The binder covered a largely helical surface of a ThiS family protein from Actinomycetes, together with the adjoining loops and a short stretch of strand. On this surface, a small nonpolar patch was bordered by glutamates and arginines.

Target sequence: MTQVRYFAAAAEAAGRHGESLAAATVGELRELMVARHGETLERVLSRCSLLVDGVASPDDVFLDDDTVVDVLPPFAGG

Starting antibody Fv: VH: QVQLVESGGGLIQPGGSLRLSCAVSGFTFSKAAMTWVRQAPGKGLEWVSVILRQGTIRYADSVVGRFTISRDNSKNTLYLQMNSLRAEDTAVYYCASNVSRDSIGFYLDYWGQGTLVTVSS VL: DIQMTQSPSTLSASVGDRVTITCRASQSIDDYAAWYQQKPGKAPKLLIYDTDKLQSGVPSRFSGSGSGTEFTLTISSLQPDDFATYYCQQLDGYFRLTFGQGTKVDIK

Here is the predicted structure of the unmutated complex.
Amino acid sequence: MTQVRYFAAAAEAAGRHGESLAAATVGELRELMVARHGETLERVLSRCSLLVDGVASPDDVFLDDDTVVDVLPPFAGG
Amino acid sequence: QVQLVESGGGLIQPGGSLRLSCAVSGFTFSKAAMTWVRQAPGKGLEWVSVILRQGTIRYADSVVGRFTISRDNSKNTLYLQMNSLRAEDTAVYYCASNVSRDSIGFYLDYWGQGTLVTVSS
Amino acid sequence: DIQMTQSPSTLSASVGDRVTITCRASQSIDDYAAWYQQKPGKAPKLLIYDTDKLQSGVPSRFSGSGSGTEFTLTISSLQPDDFATYYCQQLDGYFRLTFGQGTKVDIK
Repeated sequence: MTQVRYFAAAAEAAGRHGESLAAATVGELRELMVARHGETLERVLSRCSLLVDGVASPDDVFLDDDTVVDVLPPFAGG
Repeated sequence: QVQLVESGGGLIQPGGSLRLSCAVSGFTFSKAAMTWVRQAPGKGLEWVSVILRQGTIRYADSVVGRFTISRDNSKNTLYLQMNSLRAEDTAVYYCASNVSRDSIGFYLDYWGQGTLVTVSS
Repeated sequence: DIQMTQSPSTLSASVGDRVTITCRASQSIDDYAAWYQQKPGKAPKLLIYDTDKLQSGVPSRFSGSGSGTEFTLTISSLQPDDFATYYCQQLDGYFRLTFGQGTKVDIK
């Protein structure tokens, strides 16, 4: 399964700092995260970068069992 | 008034096919994750399949390759096509939904009353 | 697959008793639990979501707790309407829903 790490507001919205999810692409992973954690995470994700092994990646990028995805909200200041 | 109404159950021989439908009203169907859960007579609940808002699908190992879940958002209807039916598929089949969006876990907030599928020679 | 085991499988209790049902996962899913009540011939009804939150319309005598691999449903003072079968549920990382085998609560 792909390893997801949530940071800052994304961790608060997901109710956890990380989880393992089985998804074939970044787009599928996004849908699973929203389905699991609801509308609060959906709103936060719309502003996040998803980094696949450290590289900001579009929804069509493939994932595998060794992949780490970081969910990084933008710096809000303060 | 949320309603989920299953139909299409009946008696079928092993190897046969049935298509179940679940007509939905009372919430915005296109925003819901939709699920089939079955219960064999005298047994517990067994998850069968889920279809998410944007079309991601998952199946239980016991049905993968034989059952197909689908949805038609224009008709507010969830479907389950069941092929190559076996005696162990005998169960009440429930349609259920995840609609509530103010939570951080996944659960089934609305359930239909079920439709009985009996697979017997 | 993650296995959910409820204990006890069956219990007998009297009106007014405190009832505790435990659900244990074979490994931590790092997820919240849900609890359902089912009466004979009826569909399941959601009682508890996100481990400890009451669904609208559910009496306050029901409560949930737990984390990791162990989750508990408690009925603080059993009422006649509470004689039913109870199921726990979690979601795994493959987006597969997993139910416990059920706990039947019978009148003593």

All structures and binding effects described here were computed, and none was measured. Residues were numbered sequentially along each chain, without an antibody numbering scheme.

In the starting model, CDR-H2 faced the acidic residues: heavy-chain Arg53 and Arg58 formed salt bridges with target Glu42 and Glu28, respectively, while heavy-chain Leu52, Gln54 and Thr56 gathered around target Glu31. CDR-L1 met target Arg16 and Arg36, CDR-H3 reached target His37, and light-chain Phe95 in CDR-L3 rested on target Leu32, Ala35 and Arg36. A script chose the edits, and each mutant was built on and compared with the running best, initially the starting design.

Light-chain p.Asp30Val/p.Leu91Pro/p.Gly93Phe greatly decreased predicted affinity. The original residues had made backbone hydrogen bonds with target Arg16, Arg36 and Ala22, respectively, but the mutant could not be placed reliably on the target. Proline restricts the backbone and phenylalanine needs far more room than glycine, so CDR-L3 may have been distorted, although no edit was isolated.

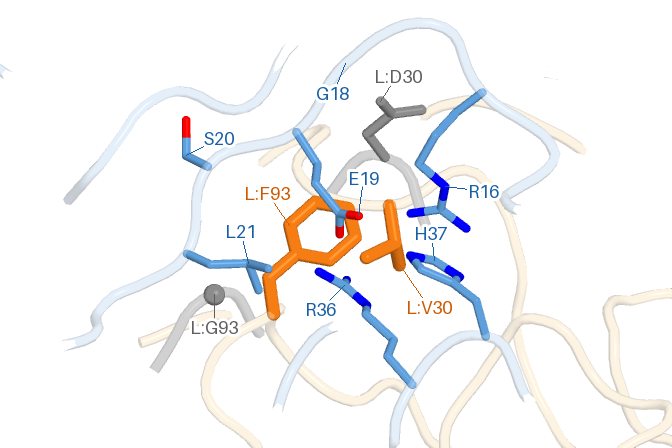
Light-chain p.Asp30Val/p.Gly93Phe overlaid on the earlier pose near target Arg16, Ser20 and Arg36, with old side chains in gray, new ones in orange and target residues in blue. Dashes in these pictures mark polar contacts in a single prediction; the discussion ignores those that don't recur across predictions.

With light-chain p.Asp30Lys alone, predicted affinity was lower. This CDR-L1 position kept its backbone hydrogen bond to target Arg16, so no lost contact explained the result. Placing a positive charge beside that arginine plausibly introduced repulsion.

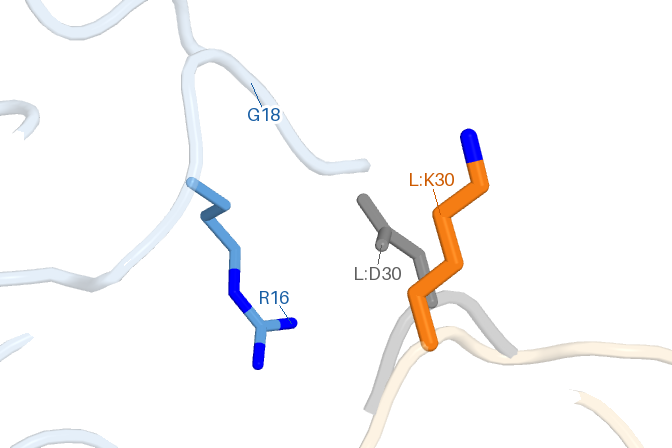
Light-chain p.Asp30Lys beside target Arg16 and Gly18.

Heavy-chain p.Thr56Asp/p.Phe106Leu with light-chain p.Gly93Asp was predicted to impair binding severely. Heavy-chain Thr56 had lain against target Glu28 and hydrogen-bonded to Glu31, heavy-chain Phe106 had grazed target Ala35 and Arg36, and light-chain Gly93 had paired with the backbone of target Ala22. No dependable model of the new contacts emerged. An aspartate facing two glutamates was one likely liability.

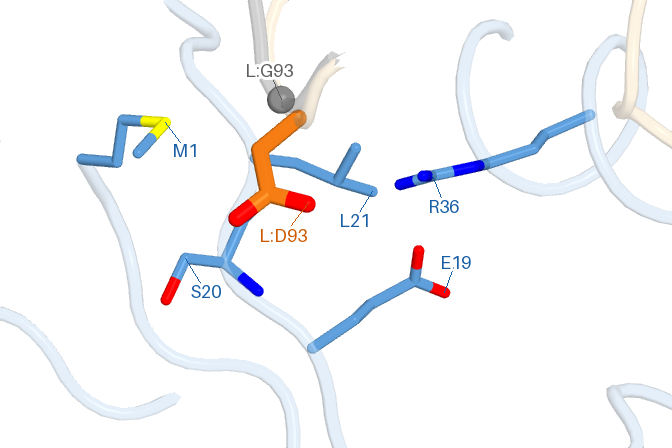
Light-chain p.Gly93Asp superimposed on the earlier pose, with target Ser20, Leu21 and Arg36.

Predicted affinity increased with heavy-chain p.Ile57Thr and light-chain p.Asp52Ser, and this mutant became the running best. Neither position, in CDR-H2 and CDR-L2 respectively, touched the target consistently before or after. Elsewhere, heavy-chain Ile104 gained packing against target Ala14, and light-chain Tyr32 against target Arg16. The benefit may therefore have been indirect, and it could not be assigned to either edit.

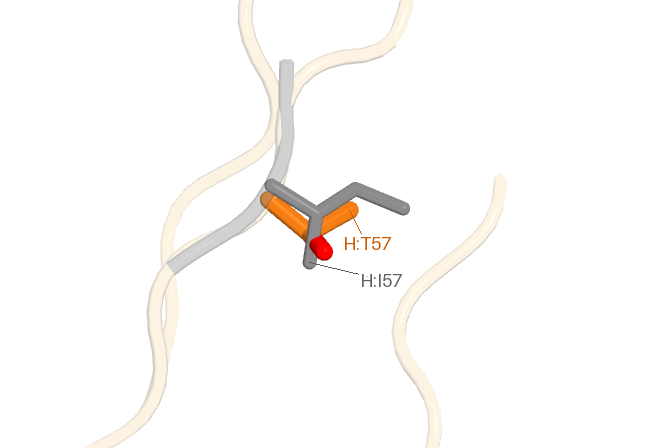
Heavy-chain p.Ile57Thr, with no target residue near enough to be drawn.

Heavy-chain p.Leu52Glu/p.Arg53Leu was predicted to be strongly deleterious. The leucine had covered target Glu31 and Ala35, and the arginine had paired with target Glu42, whereas the mutant's position on the target was uncertain. Adding an acid while removing a base probably left CDR-H2 poorly matched to this acidic surface.

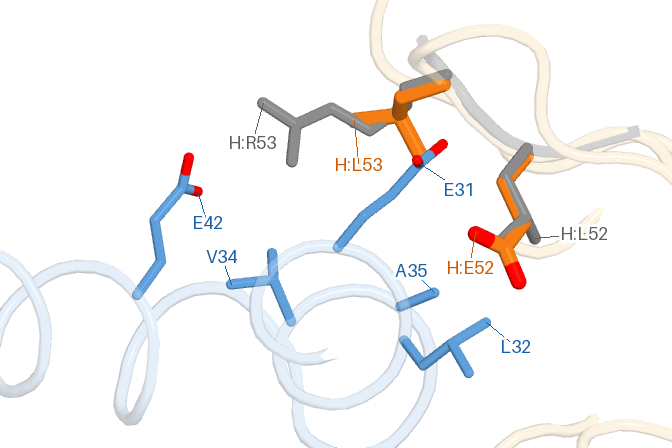
Heavy-chain p.Leu52Glu/p.Arg53Leu laid over the earlier pose, near target Glu31, Ala35 and Glu42.

Heavy-chain p.Asn98Lys left predicted affinity about the same. The asparagine in CDR-H3 had only brushed target Ala35, whereas lysine hydrogen-bonded to the backbone of target Ala35 and Arg36, and heavy-chain Phe106 settled against that alanine. The cost of taking a flexible, charged side chain out of water may have offset the new bonds. The edit was not retained.

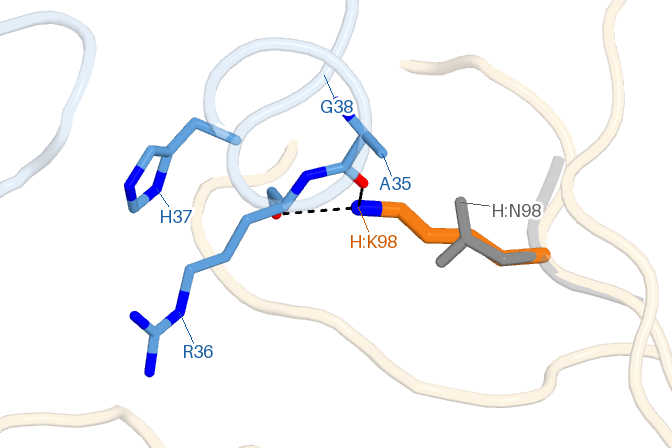
Heavy-chain p.Asn98Lys with target Ala35, Arg36, His37 and Gly38.

Combining heavy-chain p.Arg53Asn/p.Gln54Val with light-chain p.Asp30Glu decreased predicted affinity. Heavy-chain Asn53 made no lasting contact in place of the salt bridge to target Glu42. Heavy-chain Val54 still lay against target Glu31 but lacked the earlier backbone hydrogen bond, while light-chain Glu30 kept its backbone bond to target Arg16. The losses in CDR-H2 offered the likeliest explanation, though the edits were not separated.

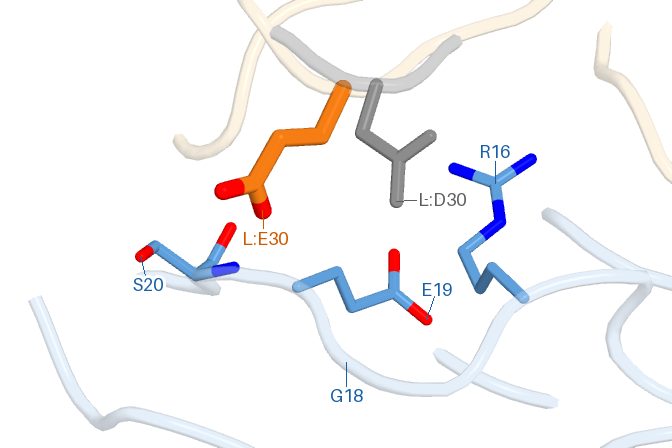
Light-chain p.Asp30Glu near target Arg16, Gly18, Glu19 and Ser20.

Heavy-chain p.Ile104His was predicted to improve binding and was carried forward. Like isoleucine, histidine at this CDR-H3 position rested on target Ala14 and Gly15 and made a backbone hydrogen bond with Arg16. Its polar ring also bonded to the backbone of target Ala14 and to His37, which isoleucine had engaged through its own backbone. Heavy-chain Gly105 gained a backbone pairing with target Arg36, although the salt bridge from light-chain Asp31 to target Arg16 was among the contacts lost. A ring able both to pack and to hydrogen-bond appeared to suit this site.

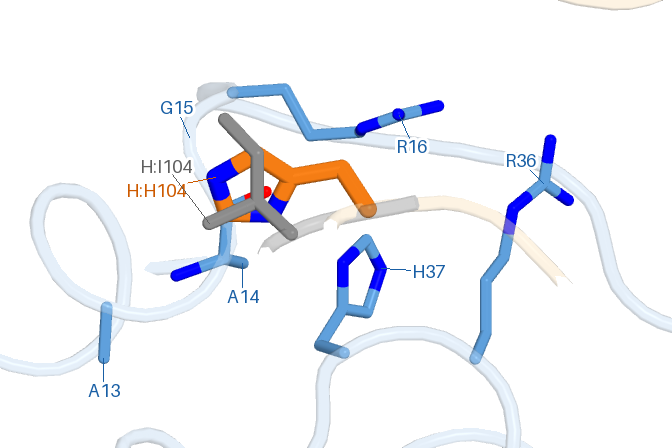
Heavy-chain p.Ile104His among target Ala14, Gly15, Arg16 and His37.

Heavy-chain p.Arg53Tyr was predicted to be neutral and was not kept. Tyrosine exchanged the salt bridge with target Glu42 for a hydrogen bond and added a backbone bond to target Glu31, while several CDR-H3 contacts shifted. This suggested that a long polar side chain reaching the glutamate could serve without a positive charge.

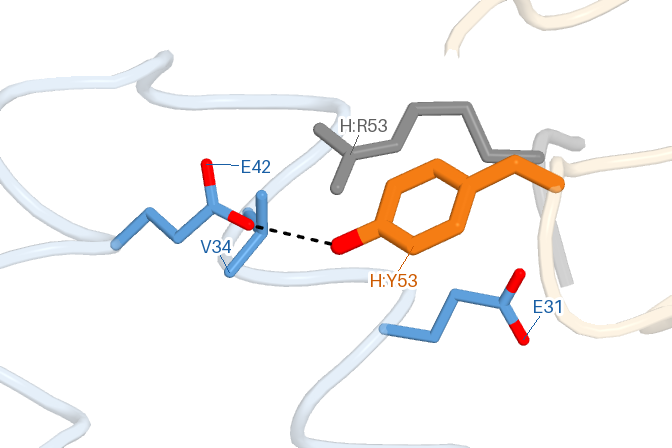
Heavy-chain p.Arg53Tyr with target Glu31, Val34 and Glu42.

After light-chain p.Tyr94Ser, predicted affinity was essentially unchanged, and the running best stood. The tyrosine in CDR-L3 had leaned on target Met1 and Ala22, which serine scarcely reached. Either that packing contributed little, or changes elsewhere compensated, such as a salt bridge gained between light-chain Asp31 and target Arg36.

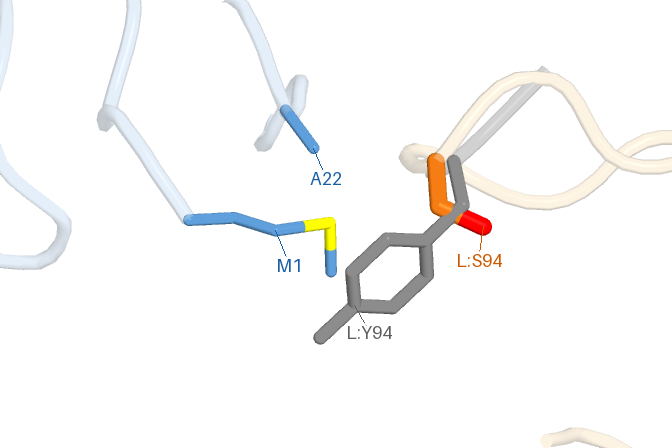
Light-chain p.Tyr94Ser beside target Met1 and Ala22.

Predicted affinity was lower for heavy-chain p.Thr56Ser/p.His104Lys with light-chain p.Tyr94Gly. Heavy-chain Ser56 preserved the threonine's contacts and added a hydrogen bond to target Glu28, while light-chain Gly94 largely let go of target Met1 and Ala22. Heavy-chain Lys104 lost the histidine's packing and hydrogen bonds, merely skimming target Ala13, Gly15, Arg36 and His37. Because a small residue had been tolerated at light-chain position 94, the lysine was the leading suspect, although it was not tested alone.

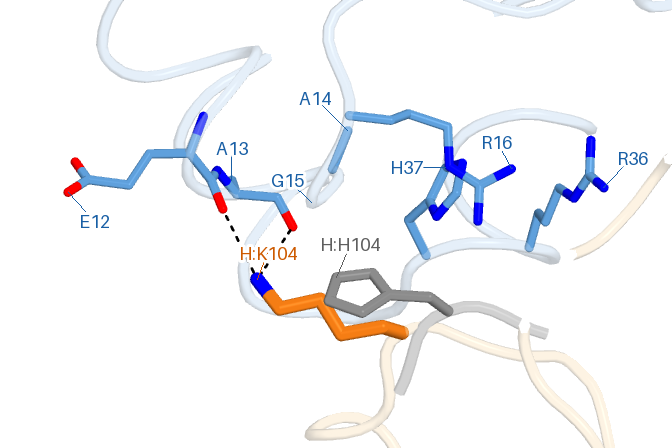
Heavy-chain p.His104Lys near target Ala13, Ala14, Gly15, Arg36 and His37.

Heavy-chain p.Gly55Ser with light-chain p.Phe95Tyr made little difference to predicted affinity, and neither edit was adopted. Heavy-chain position 55 lost its backbone hydrogen bond to target Glu31. Light-chain Tyr95 kept the ring's packing against target Leu32 and Ala35, extended it to Leu21, and bonded to the backbone of Leu32 and Arg36. The gain and loss may have cancelled, or both may have been small.

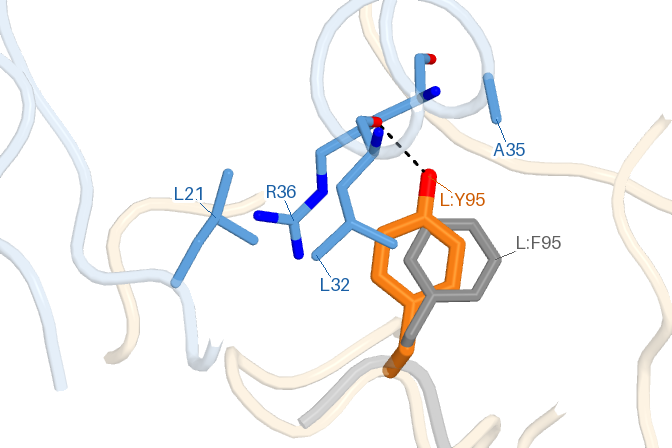
Light-chain p.Phe95Tyr with target Leu21, Leu32, Ala35 and Arg36.

Light-chain p.Tyr94Phe was predicted to be neutral, leaving the running best in place. Phenylalanine sat against target Met1 and Ala22 as tyrosine had, which implied that the hydroxyl added little.

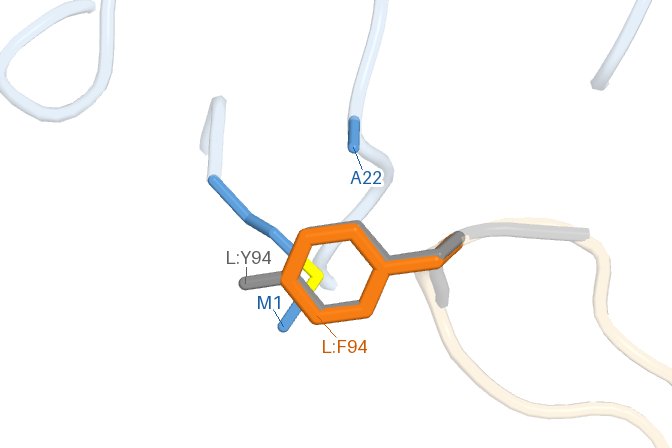
Light-chain p.Tyr94Phe next to target Met1 and Ala22.

With heavy-chain p.Thr56His and light-chain p.Phe95Asp, predicted affinity decreased sharply. The threonine had contacted target Glu28 and Glu31, and the phenylalanine had covered target Leu32 and Ala35; the mutant gave no trustworthy bound arrangement. Replacing an aromatic ring with a carboxylate on a nonpolar patch was probably costly, though the bulkier histidine could also have contributed.

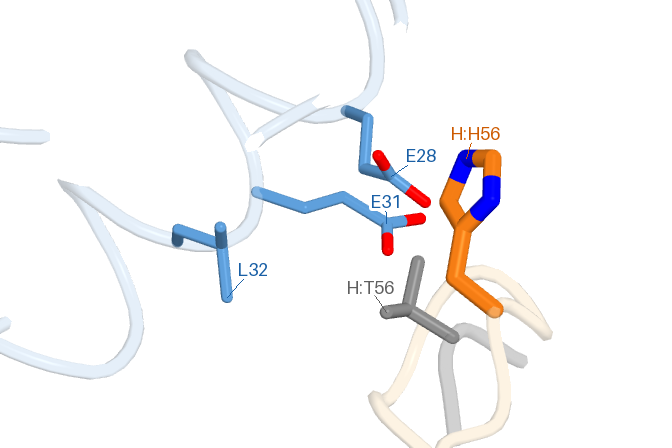
Heavy-chain p.Thr56His near target Glu28, Glu31 and Leu32.

Heavy-chain p.Leu52His/p.Phe106Thr gave a much lower predicted affinity. Histidine lay against target Glu31 and Leu32, giving up the leucine's contact with Ala35, while heavy-chain position 106 remained only marginally in touch with that alanine. Light-chain Tyr32 and Leu91 lost their packing against target Arg16 and Arg36, respectively, and heavy-chain Asp102 approached the like charge of target Glu39. Together, the edits seemed to disturb the fit well beyond their own positions.

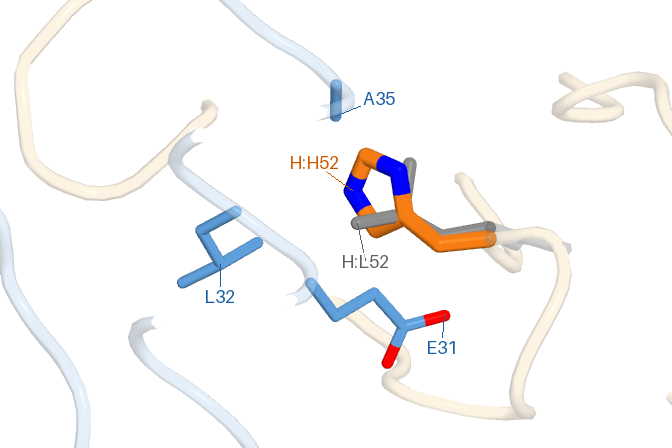
Heavy-chain p.Leu52His with target Glu31, Leu32 and Ala35.

Heavy-chain p.Thr56Val with light-chain p.Tyr32Phe/p.Arg96Val was predicted to be beneficial, and all three edits entered the running best. Heavy-chain Val56, similar in shape to threonine, gave up the hydrogen bond to target Glu31 and packed against both Glu28 and Glu31. Light-chain Phe32 stayed on target Arg16 and also reached His37. Heavy-chain His104 gained packing against target His37 but lost hydrogen bonds with Ala14 and Arg16. Light-chain position 96 had no persistent contact in either form. Improved nonpolar packing was a plausible cause, but the share of each edit remained unknown.

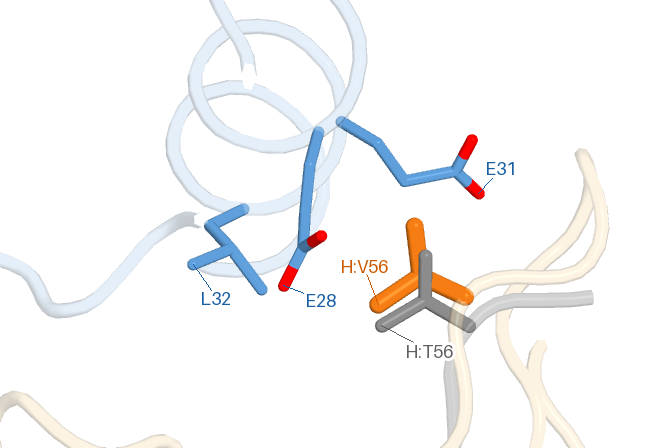
Heavy-chain p.Thr56Val beside target Glu28, Glu31 and Leu32.

A large decrease in predicted affinity followed heavy-chain p.Arg58Thr with light-chain p.Ile29Pro/p.Tyr94Phe. Threonine replaced neither the arginine's salt bridge to target Glu28 nor its hydrogen bond to the backbone of target Ala22. Light-chain Phe94 kept its packing and had earlier been neutral alone. This pointed to the lost arginine, although light-chain Pro29, which like isoleucine made no regular target contact, might have altered the shape of CDR-L1.

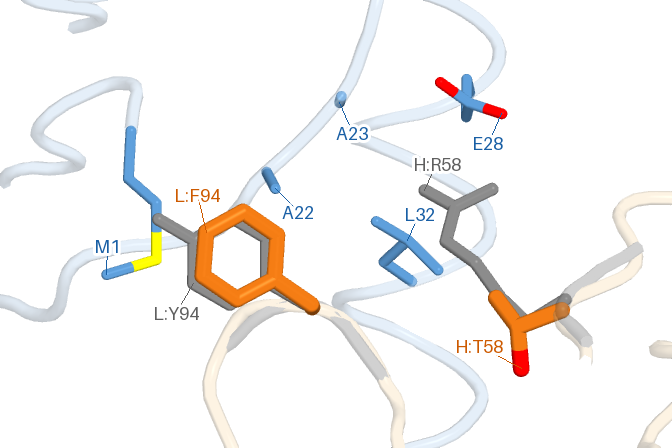
Heavy-chain p.Arg58Thr and light-chain p.Tyr94Phe with target Met1, Ala22 and Glu28.

Heavy-chain p.Ser103Leu with light-chain p.Asp31Ser was predicted to impair binding. Both serine and leucine at the heavy-chain position only grazed target Arg36, His37 and Gly38, and the light-chain position had no stable contact before or after. Some packing was even gained elsewhere, so the contacts did not explain the result.

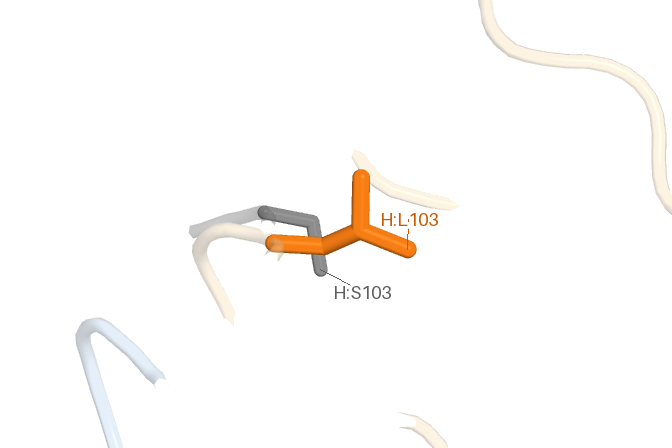
Heavy-chain p.Ser103Leu, with no target residue close enough to appear.

The overall best design carried heavy-chain p.Thr56Val/p.Ile57Thr/p.Ile104His and light-chain p.Tyr32Phe/p.Asp52Ser/p.Arg96Val, and its predicted affinity was much higher than that of the starting design. Its interface was modelled with confidence.

Final sequence: VH: QVQLVESGGGLIQPGGSLRLSCAVSGFTFSKAAMTWVRQAPGKGLEWVSVILRQGVTRYADSVVGRFTISRDNSKNTLYLQMNSLRAEDTAVYYCASNVSRDSHGFYLDYWGQGTLVTVSS VL: DIQMTQSPSTLSASVGDRVTITCRASQSIDDFAAWYQQKPGKAPKLLIYDTSKLQSGVPSRFSGSGSGTEFTLTISSLQPDDFATYYCQQLDGYFVLTFGQGTKVDIK

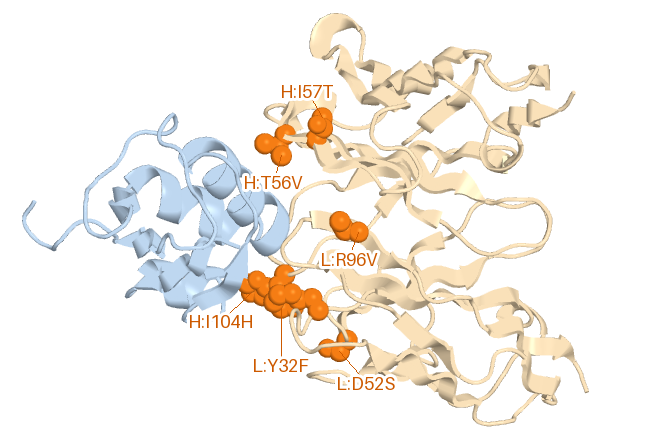
The whole final complex, with the target in pale blue, the binder in pale orange and side chains that differ from the start as orange spheres.

Taken together, the predictions favored nonpolar cover for target Leu32 and Ala35, supplied by heavy-chain Leu52 and an aromatic ring at light-chain position 95. Along the acidic border, they favored heavy-chain Arg58 against target Glu28, a long hydrogen-bond donor such as arginine or tyrosine at heavy-chain position 53 for target Glu42, and a compact, uncharged residue at heavy-chain position 56. Near target Ala14 and His37, histidine at heavy-chain position 104 was the only predicted gain traced to a single edit, and light-chain Phe32 supplied further packing against target Arg16 and His37. Light-chain position 94 accepted either serine or phenylalanine, and extra hydrogen bonds did not by themselves raise predicted affinity. The predictions disfavored lysine at light-chain position 30, beside target Arg16. On the less direct evidence of combined edits, they also disfavored acids at heavy-chain positions 52 and 56 or light-chain position 95, the loss of heavy-chain Leu52, Arg58 or His104, and the replacement of light-chain Leu91 or Gly93, where CDR-L3 lay close against the target.